# Shaping an antibody Fv against an actinomycete carrier domain

A surface that mixes exposed hydrocarbon with acidic side chains poses a chemical problem: a binder must cover the nonpolar groups without leaving the neighbouring carboxylates short of partners. The target here, a carrier domain-containing protein from Actinomycetes, offers such a site, mostly on helices. All structures and outcomes below are computational predictions, and none has been tested experimentally.

Target sequence: MDATTANDLSSKVLATVITAVQRVYSGEVDENLDLIAAGFDSLSSMELTTILEQELGVDCTLADIFDTTSLVELADLLVQRINEAGNR

Starting Fv: VH: EVQLVESGGGLVQPGGSLRLSCAASGFTFSDSSMHWVRQAPGKGLEWVASIDVRKGITYYADSVKGRFTISADTSKNTAYLQMNSLRAEDTAVYYCARVDLYYSPGYELDYWGQGTLVTVSS VL: DIQMTQSPSSLSASVGDRVTITCRASQSISFFLAWYQQKPGKAPKLLIYSADTLQSGVPSRFSGSRSGTDFTLTISSLQPEDFATYYCQQAASRRYTFGQGTKVEIK

Structure prediction before any mutation:
């Protein structure tokens, strides 16, 4: 995977994450949002993981939500999983 | 009082089909996800399938994907497990269990039925 | 899938003993771990959820703890009714997985 293709995937995944969060969160959403600090509970987190799994085709767990401190960090983790699934 | 009652188990030949039911009462069914967990004789617990009752979103263990279908009927407060192409290794007690999506913060299986036995044997 | 490695598979203990059972998750599951007790011929019963929170009605001799991906169920003073099989289970993924179980037997 070259740098241009990796950059496109990262941007697409981050945009997907931001859009998904906007569907379940009424506050302001940007790439630096810390979901747990913003008040996401288990129900909101569960809804978000469902959306992300559907949109991205890779596993997304409640631990991913609770262990990350920004949407950039969450997106990067998901990019990693997409790359791992493609490399089978 | 939360109650889950499984039914529909029995003896079936390999390749056959069965439909299990889990009748629920004492809680708001549409606020839950319903799960099937099985236990082969003398073995541990194995999660099988789940459904978010309101959204209809389903998940399956790899061992049953493509053969089993979980569903829910909110008008009857009942979850179902349609089991097709049954194999000997599907022999187990099948439990239904619930997650209360609003009051189960750890997403735990807080109530279980007493189970229904499925025996797959020629 | 997230694998849960539970140990030991069985243990023998006397009434009054302190019993410790461990589970290790194959990846981070945060606090999304539950412990269940199962007696022969009965459905499992929830003991601990969210790694360390006792379910209502469960005696205080049961406790749970977490260190990273290592989780522990402790029975501080084993009682006759505690002889059973114990399972850990992760709920961080929608595709739940259980540990293989620990049978606690009378010595």
């Amino acid at each position: 995977m070259d740098a241009t293709t990796a950059n496109d995937l990262s941007s697409k995944v981050l945009a997907t994450v931001i859009t998904a969060v906007q569907r379940v969160y009424s506050g302001e959403v940007d790439e630096n949002l810390d979901l747990i600090a913003a008040g996401f509970d288990s129900l909101s987190s569960m809804e978000l993981t469902t959306i992300l799994e559907q949109e991205l085709g890779v596993d997304c767990t409640l631990a991913d939500i609770f262990d990350t401190t920004s949407l950039v960090e969450l997106a990067d983790l998901l990019v990693q999983r997409i790359n791992e699934a493609g490399n089978r | 009082e939360v109650q889950l009652v499984e039914s529909g188990g029995g003896l079936v030949q390999p390749g056959g089909s069965l439909r299990l039911s889990c009748a629920a009462s004492g809680f708001t069914f549409s606020d839950s996800s319903m799960h099937w967990v099985r236990q082969a004789p003398g073995k541990g617990l194995e999660w099988v399938a789940s459904i978010d009752v309101r959204k209809g979103i389903t998940y399956y263990a790899d061992s049953v994907k493509g053969r089993f279908t979980i569903s829910a009927d909110t008008s009857k407060n009942t979850a179902y497990l349609q089991m097709n192409s049954l194999r000997a290794e599907d022999t187990a007690v099948y439990y239904c269990a619930r997650v209360d999506l609003y009051y189960s913060p750890g997403y735990e299986l807080d109530y279980w039925g007493q189970g229904t036995l499925v025996t797959v044997s020629s | 899938d997230i694998q849960m490695t539970q140990s030991p598979s069985s243990l023998s203990a006397s009434v009054g003993d302190r019993v410790t059972i461990t589970c290790r998750a194959s990846q981070s599951i945060s606090f999304f771990l539950a412990w269940y007790q199962q007696k022969p011929g009965k459905a499992p019963k929830l003991l601990i959820y969210s790694a360390d929170t006792l379910q209502s009605g469960v005696p205080s001799r049961f406790s749970g703890s977490r260190s990273g991906t290592d989780f522990t169920l402790t029975i501080s003073s084993l009682q006759p009714e505690d002889f059973a099989t114990y399972y850990c289970q992760q709920a961080a993924s929608r595709r739940y997985t259980f540990g293989q179980g620990t049978k606690v037997e009378i010595k």

Binder residues carry the prefix VH or VL, and unprefixed residues belong to the target. Numbering runs sequentially along each chain and follows no antibody scheme. Each variant is made from, and compared with, the working design, the highest ranked so far.

At the outset, the VH loops face S42, L43, M46, E47, T50 and E53. The VL loops lie against L62, A63, F66 and D67, with CDR-L3 also reaching M46 and T50.

## VH Y59S/VL F32R

VH Y59, in CDR-H2, hydrogen-bonds to E53, while VL F32, in CDR-L1, rests against L62 and F66. With serine and arginine in their places, the variant ranks far lower and cannot be reliably placed on the target. Serine probably falls short of E53, and arginine brings charge to a nonpolar patch; either could be responsible.

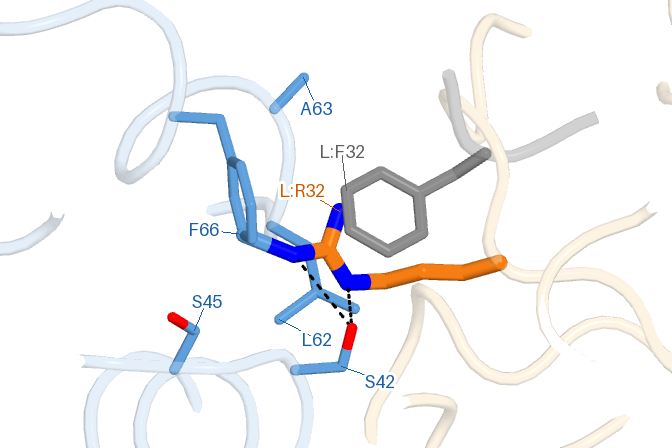
VL F32R near L62, A63 and F66, with the old side chain gray, the new one orange and target residues blue. Only one of the repeated predictions is pictured each time, with dashes for its possible hydrogen bonds; the text follows the consensus of the predictions, so the two can differ.

## VH D31Y/R54Y/I57F/VL F32L

VH D31 and VH R54 have no persistent target contact, VH I57 lies against T50, and VL F32 covers L62 and F66. Predicted affinity increases, and this becomes the working design. VH Y54 now meets L43, VH F57 and VL L32 keep their predecessors' partners, and VH Y31 remains unengaged. VH S104 also gains a backbone hydrogen bond to S42. Covering L43 with a ring plausibly helps, although no mutation is isolated.

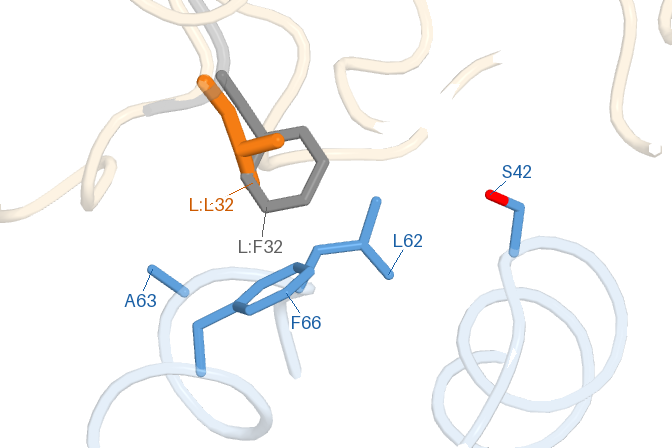
VL F32L beside S42, L62, A63 and F66.

## VH Y107F/VL S28I

VH Y107, in CDR-H3, contacts S42, M46, L62 and F66 and hydrogen-bonds to the S42 backbone; VL S28 hydrogen-bonds to D67. Removing both hydroxyls gives a poorer predicted binder. VH F107 preserves the packing, but VL I28 only grazes A63 and D67. The lost hydrogen bonds are a likely cost, in unknown proportions.

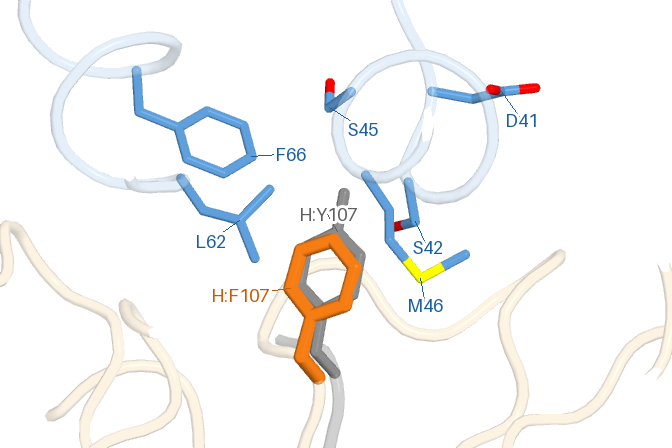
VH Y107F among S42, M46, L62 and F66.

## VH Y54R/VL S30W

VH Y54 covers L43, and VL S30 sits against A63 while hydrogen-bonding to D67. The variant is predicted to bind much worse, with no dependable binding geometry. Because the starting design accommodates VH R54, suspicion falls mainly on tryptophan crowding the helix at A63.

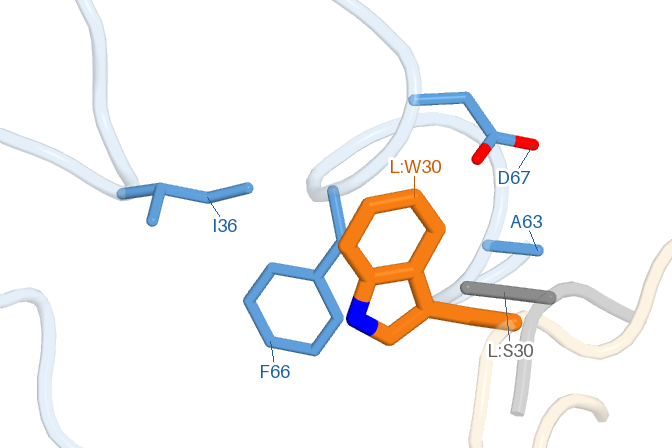
VL S30W near A63, F66 and D67.

## VH Y59L/VL A92F/R94H

VH Y59 now hydrogen-bonds to T50. In CDR-L3, VL A92 forms a backbone-to-backbone hydrogen bond with L62, and VL R94 skirts T49, T50 and E53. The modelled interface deteriorates sharply, leaving the Fv's position uncertain. A phenyl ring may not fit where the backbones approach so closely, but the other mutations could also contribute.

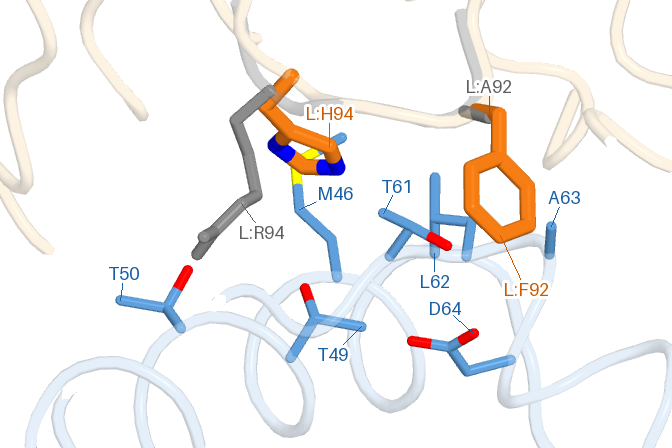
VL R94H and VL A92F overlaid on the working design's pose, near M46, T50, T61 and L62.

## VL F31D

VL F31 leans on F66. Exchanging it for aspartate leaves predicted affinity essentially unchanged, although the new residue hardly reaches F66. This aromatic contact appears dispensable, perhaps because VL L32 also covers F66. The working design keeps phenylalanine.

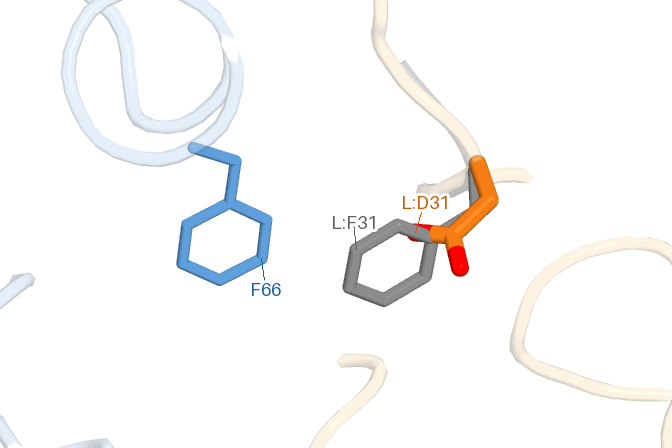
VL F31D beside F66.

## VL Q27R/I29F

These CDR-L1 residues have only glancing contacts, VL Q27 with T61 and VL I29 with A63. The variant ranks far lower and yields no trustworthy complex. Such marginal contacts do not explain the loss. Position 29 commonly points inward to support this loop, so phenylalanine might distort it.

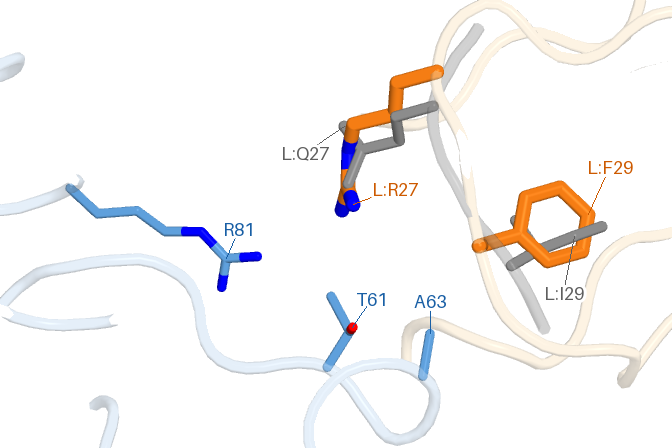
VL Q27R and VL I29F overlaid on the working design's pose, near T61, A63 and R81.

## VL I29V

Here VL I29, which brushes A63, is shortened by one carbon. The variant ranks about level and is not adopted. Valine makes the same faint contact, and its similar branched shape probably preserves the loop.

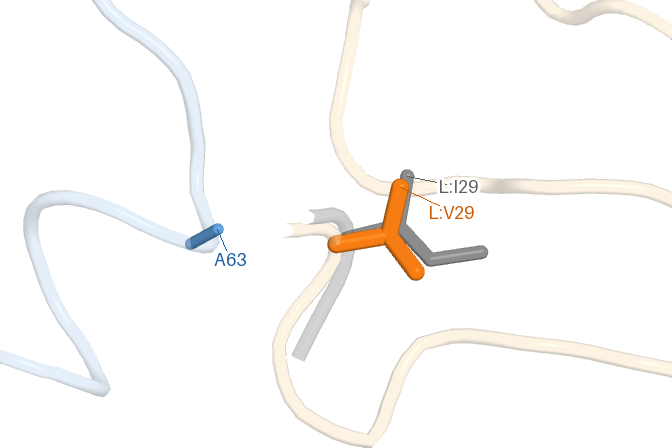
VL I29V near A63.

## VH Y31W/Y59L

VH Y31, in CDR-H1, has no lasting partner, whereas VH Y59 hydrogen-bonds to T50. Predicted affinity decreases. Neither new residue engages the target consistently, making the lost tyrosine bond the simplest explanation. The complex still forms in the model, so VH Y59L alone probably does not account for the earlier collapse alongside VL A92F/R94H.

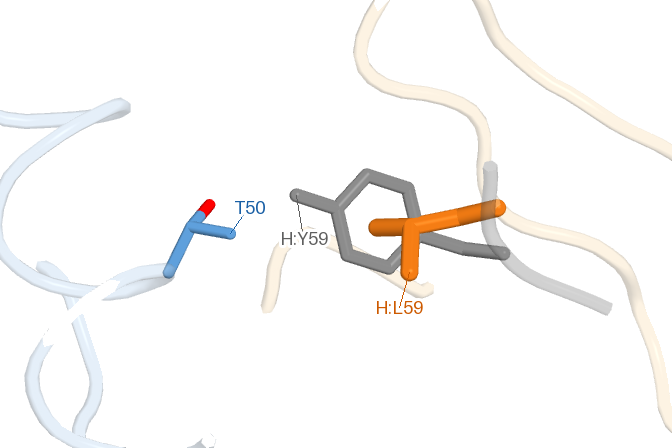
VH Y59L near T50.

## VH D52L/Y103T

VH D52, in CDR-H2, lies against M46, and VH Y103 has no regular contact. This pair is a better predicted binder and is carried forward. VH L52 keeps the M46 contact, and VH T103 stays unengaged. Elsewhere, VH Y59 bonds to E53 and VH L101 meets S42, while VH Y107 leaves F66 and VL S30 loses its bond to D67. Leucine should suit methionine better than a carboxylate does, especially near E47, though the two mutations are not separated.

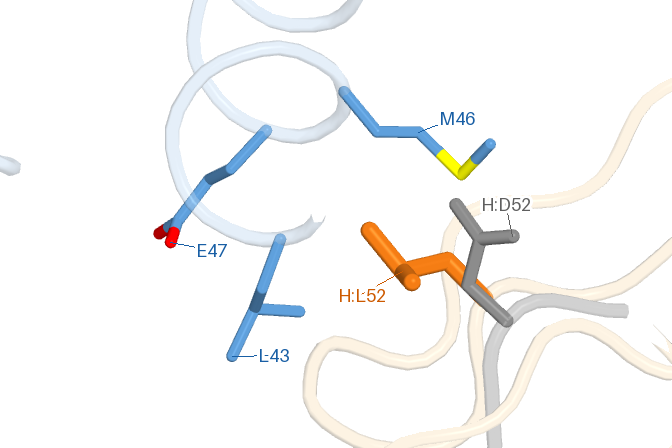
VH D52L beside L43, M46 and E47.

## VH F57L/VL A91I/R94S

VH F57 rests on T50, VL A91 lightly touches L62, and VL R94 now lies along M46 and hydrogen-bonds to T50. The variant is predicted to bind far worse. VH L57 and VL I91 keep similar contacts, but VL S94 disengages. Hydrogen bonds from VH Y59 to E53 and VH Y107 to S42 disappear, while others form with D41 and D67. Serine may be too short at VL 94, or isoleucine may displace the loop.

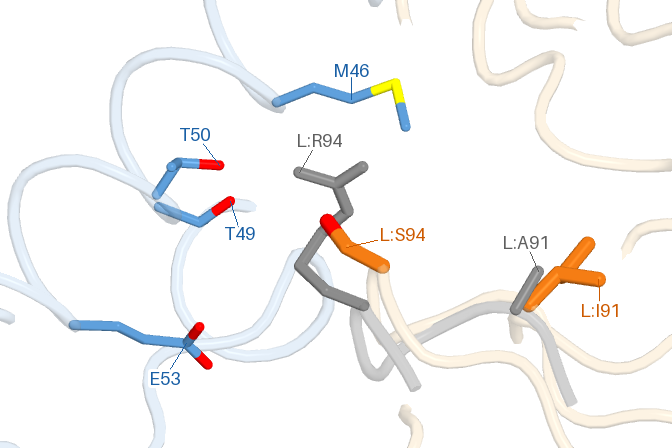
VL R94S and VL A91I, with M46, T49, T50 and E53.

## VH K55S/Y102F

VH K55 contacts E47 and forms a salt bridge with it; VH Y102 now lacks a stable partner. The modelled interface improves, and both mutations are kept. VH S55 hydrogen-bonds to E47, VH F102 remains unengaged, and VL S30 regains its bond to D67. A short hydroxyl may satisfy E47 at less cost than immobilising a flexible lysine, though VH Y102F may share the credit.

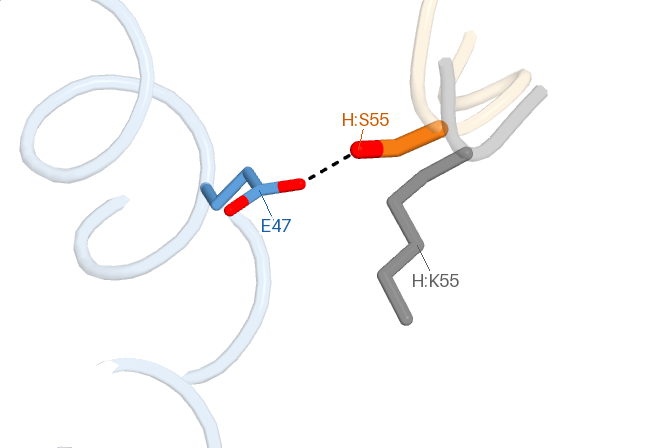
VH K55S beside E47.

## VL R94N

VL R94 lies along M46 and hydrogen-bonds to both its backbone and T50. With asparagine, the variant ranks higher and becomes the working design. VL N94 hydrogen-bonds to E53, which VH Y59 releases. This gain belongs to a single mutation. The compact amide seems to reach a polar partner that serine misses, without arginine's flexibility.

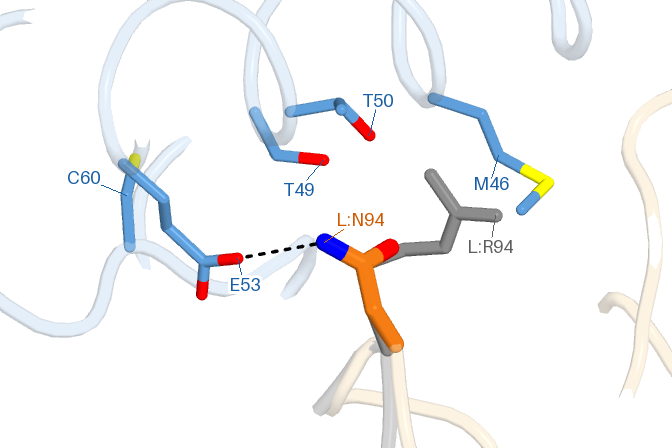
VL R94N near M46, T50 and E53.

## VH L101G/VL D52N/T53K

VH L101, in CDR-H3, nestles against S42, L43 and M46, while VL D52 and VL T53, in CDR-L2, make no sustained contact. Predicted affinity decreases. Glycine only skims D41, S42 and L43, and the VL replacements stay unengaged. VH L52 and VH Y54 also lose L43, and VH Y107 loses its S42 bond, suggesting that the leucine supports its neighbours.

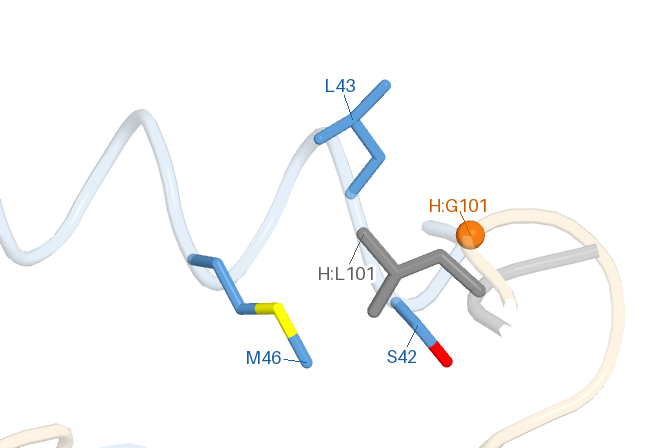
VH L101G beside S42, L43 and M46.

## VH L101G/VL D52N

This variant again replaces VH L101, which covers S42, L43 and M46, and the unengaged VL D52, but retains VL T53. It is a poorer predicted binder, so the decline does not require VL T53K. Glycine again abandons M46, VH L52 leaves L43, and the hydrogen bonds of VH S55 and VH Y107 are lost. A cavity or a looser CDR-H3 could explain this.

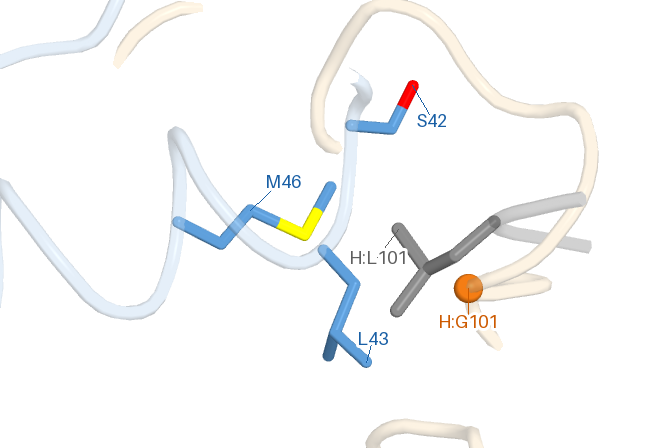
VH L101G with S42, L43 and M46.

## VL D52N/T53K/Y96L

None of VL D52, VL T53 or the CDR-L3 residue VL Y96 touches the target consistently. The variant is predicted to bind better and is adopted. The new residues are also unengaged, and some contacts vanish, including the VH Y107 bond to S42, so contacts do not explain the gain. Added positive charge might suit this acidic target, or VL L96 might adjust VH–VL packing. The result further implicates VH L101G in the preceding losses.

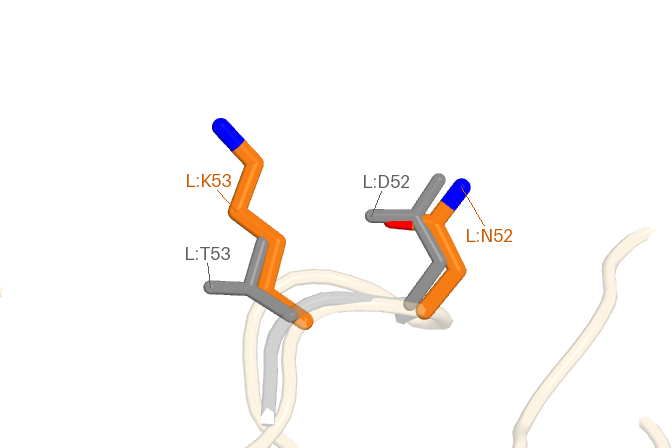
VL D52N and VL T53K, with no target residue close enough to draw.

## VH Y31L

VH Y31 by now hydrogen-bonds to D41 and touches L43. With leucine there, predicted affinity is about the same, even though both contacts lapse. They appear to add little, perhaps because other residues cover L43. Tyrosine is retained.

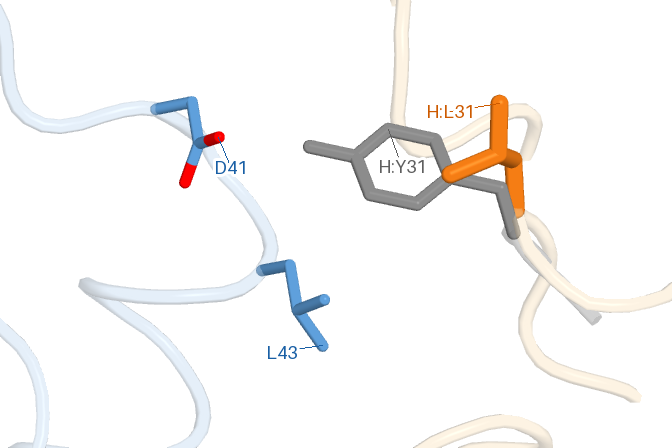
VH Y31L near D41 and L43.

## The final design

The best design overall is the one obtained with VL D52N/T53K/Y96L. It also carries VH D31Y/D52L/R54Y/K55S/I57F/Y102F/Y103T and VL F32L/R94N. It ranks far higher than the start, and its interface is predicted with confidence.

Final Fv: VH: EVQLVESGGGLVQPGGSLRLSCAASGFTFSYSSMHWVRQAPGKGLEWVASILVYSGFTYYADSVKGRFTISADTSKNTAYLQMNSLRAEDTAVYYCARVDLFTSPGYELDYWGQGTLVTVSS VL: DIQMTQSPSSLSASVGDRVTITCRASQSISFLLAWYQQKPGKAPKLLIYSANKLQSGVPSRFSGSRSGTDFTLTISSLQPEDFATYYCQQAASNRLTFGQGTKVEIK

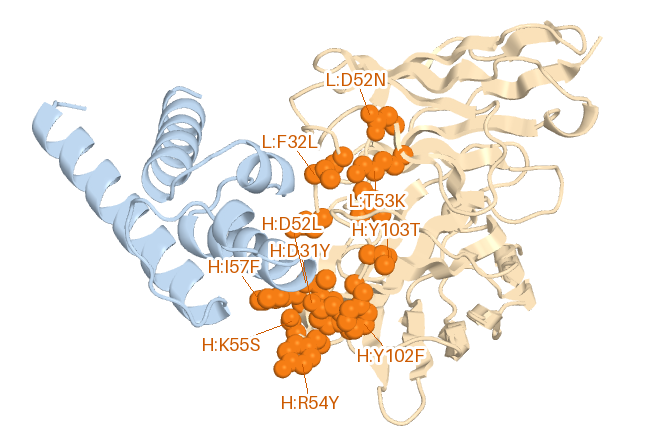
The final complex, with the target pale blue, the binder pale orange and side chains that differ from the start as orange spheres.

## What the predictions favor

The predictions favor nonpolar cover for L43 and M46, supplied by leucines at VH 52 and VH 101 and tyrosines at VH 54 and VH 107. VH F57 covers E47 and T50, and VL L32 covers L62 and F66. The acidic residues are well served by short, neutral donors: VH S55 for E47, VL N94 for E53 and VL S30 for D67. VH Y59 adds a hydrogen bond to T50, while backbone bonds link VH S104 to S42 and VL A92 to L62. VH 31 and VL 31 tolerate losing their rings, and VL 29 accepts valine.

Glycine at VH 101 is the clearest thing to avoid. On evidence from combined mutations, the predictions also disfavor replacing VH Y59, removing the hydroxyls of VH Y107 and VL S28 together, placing arginine at VL 32, and adding bulk at VL 29, 30, 91 or 92.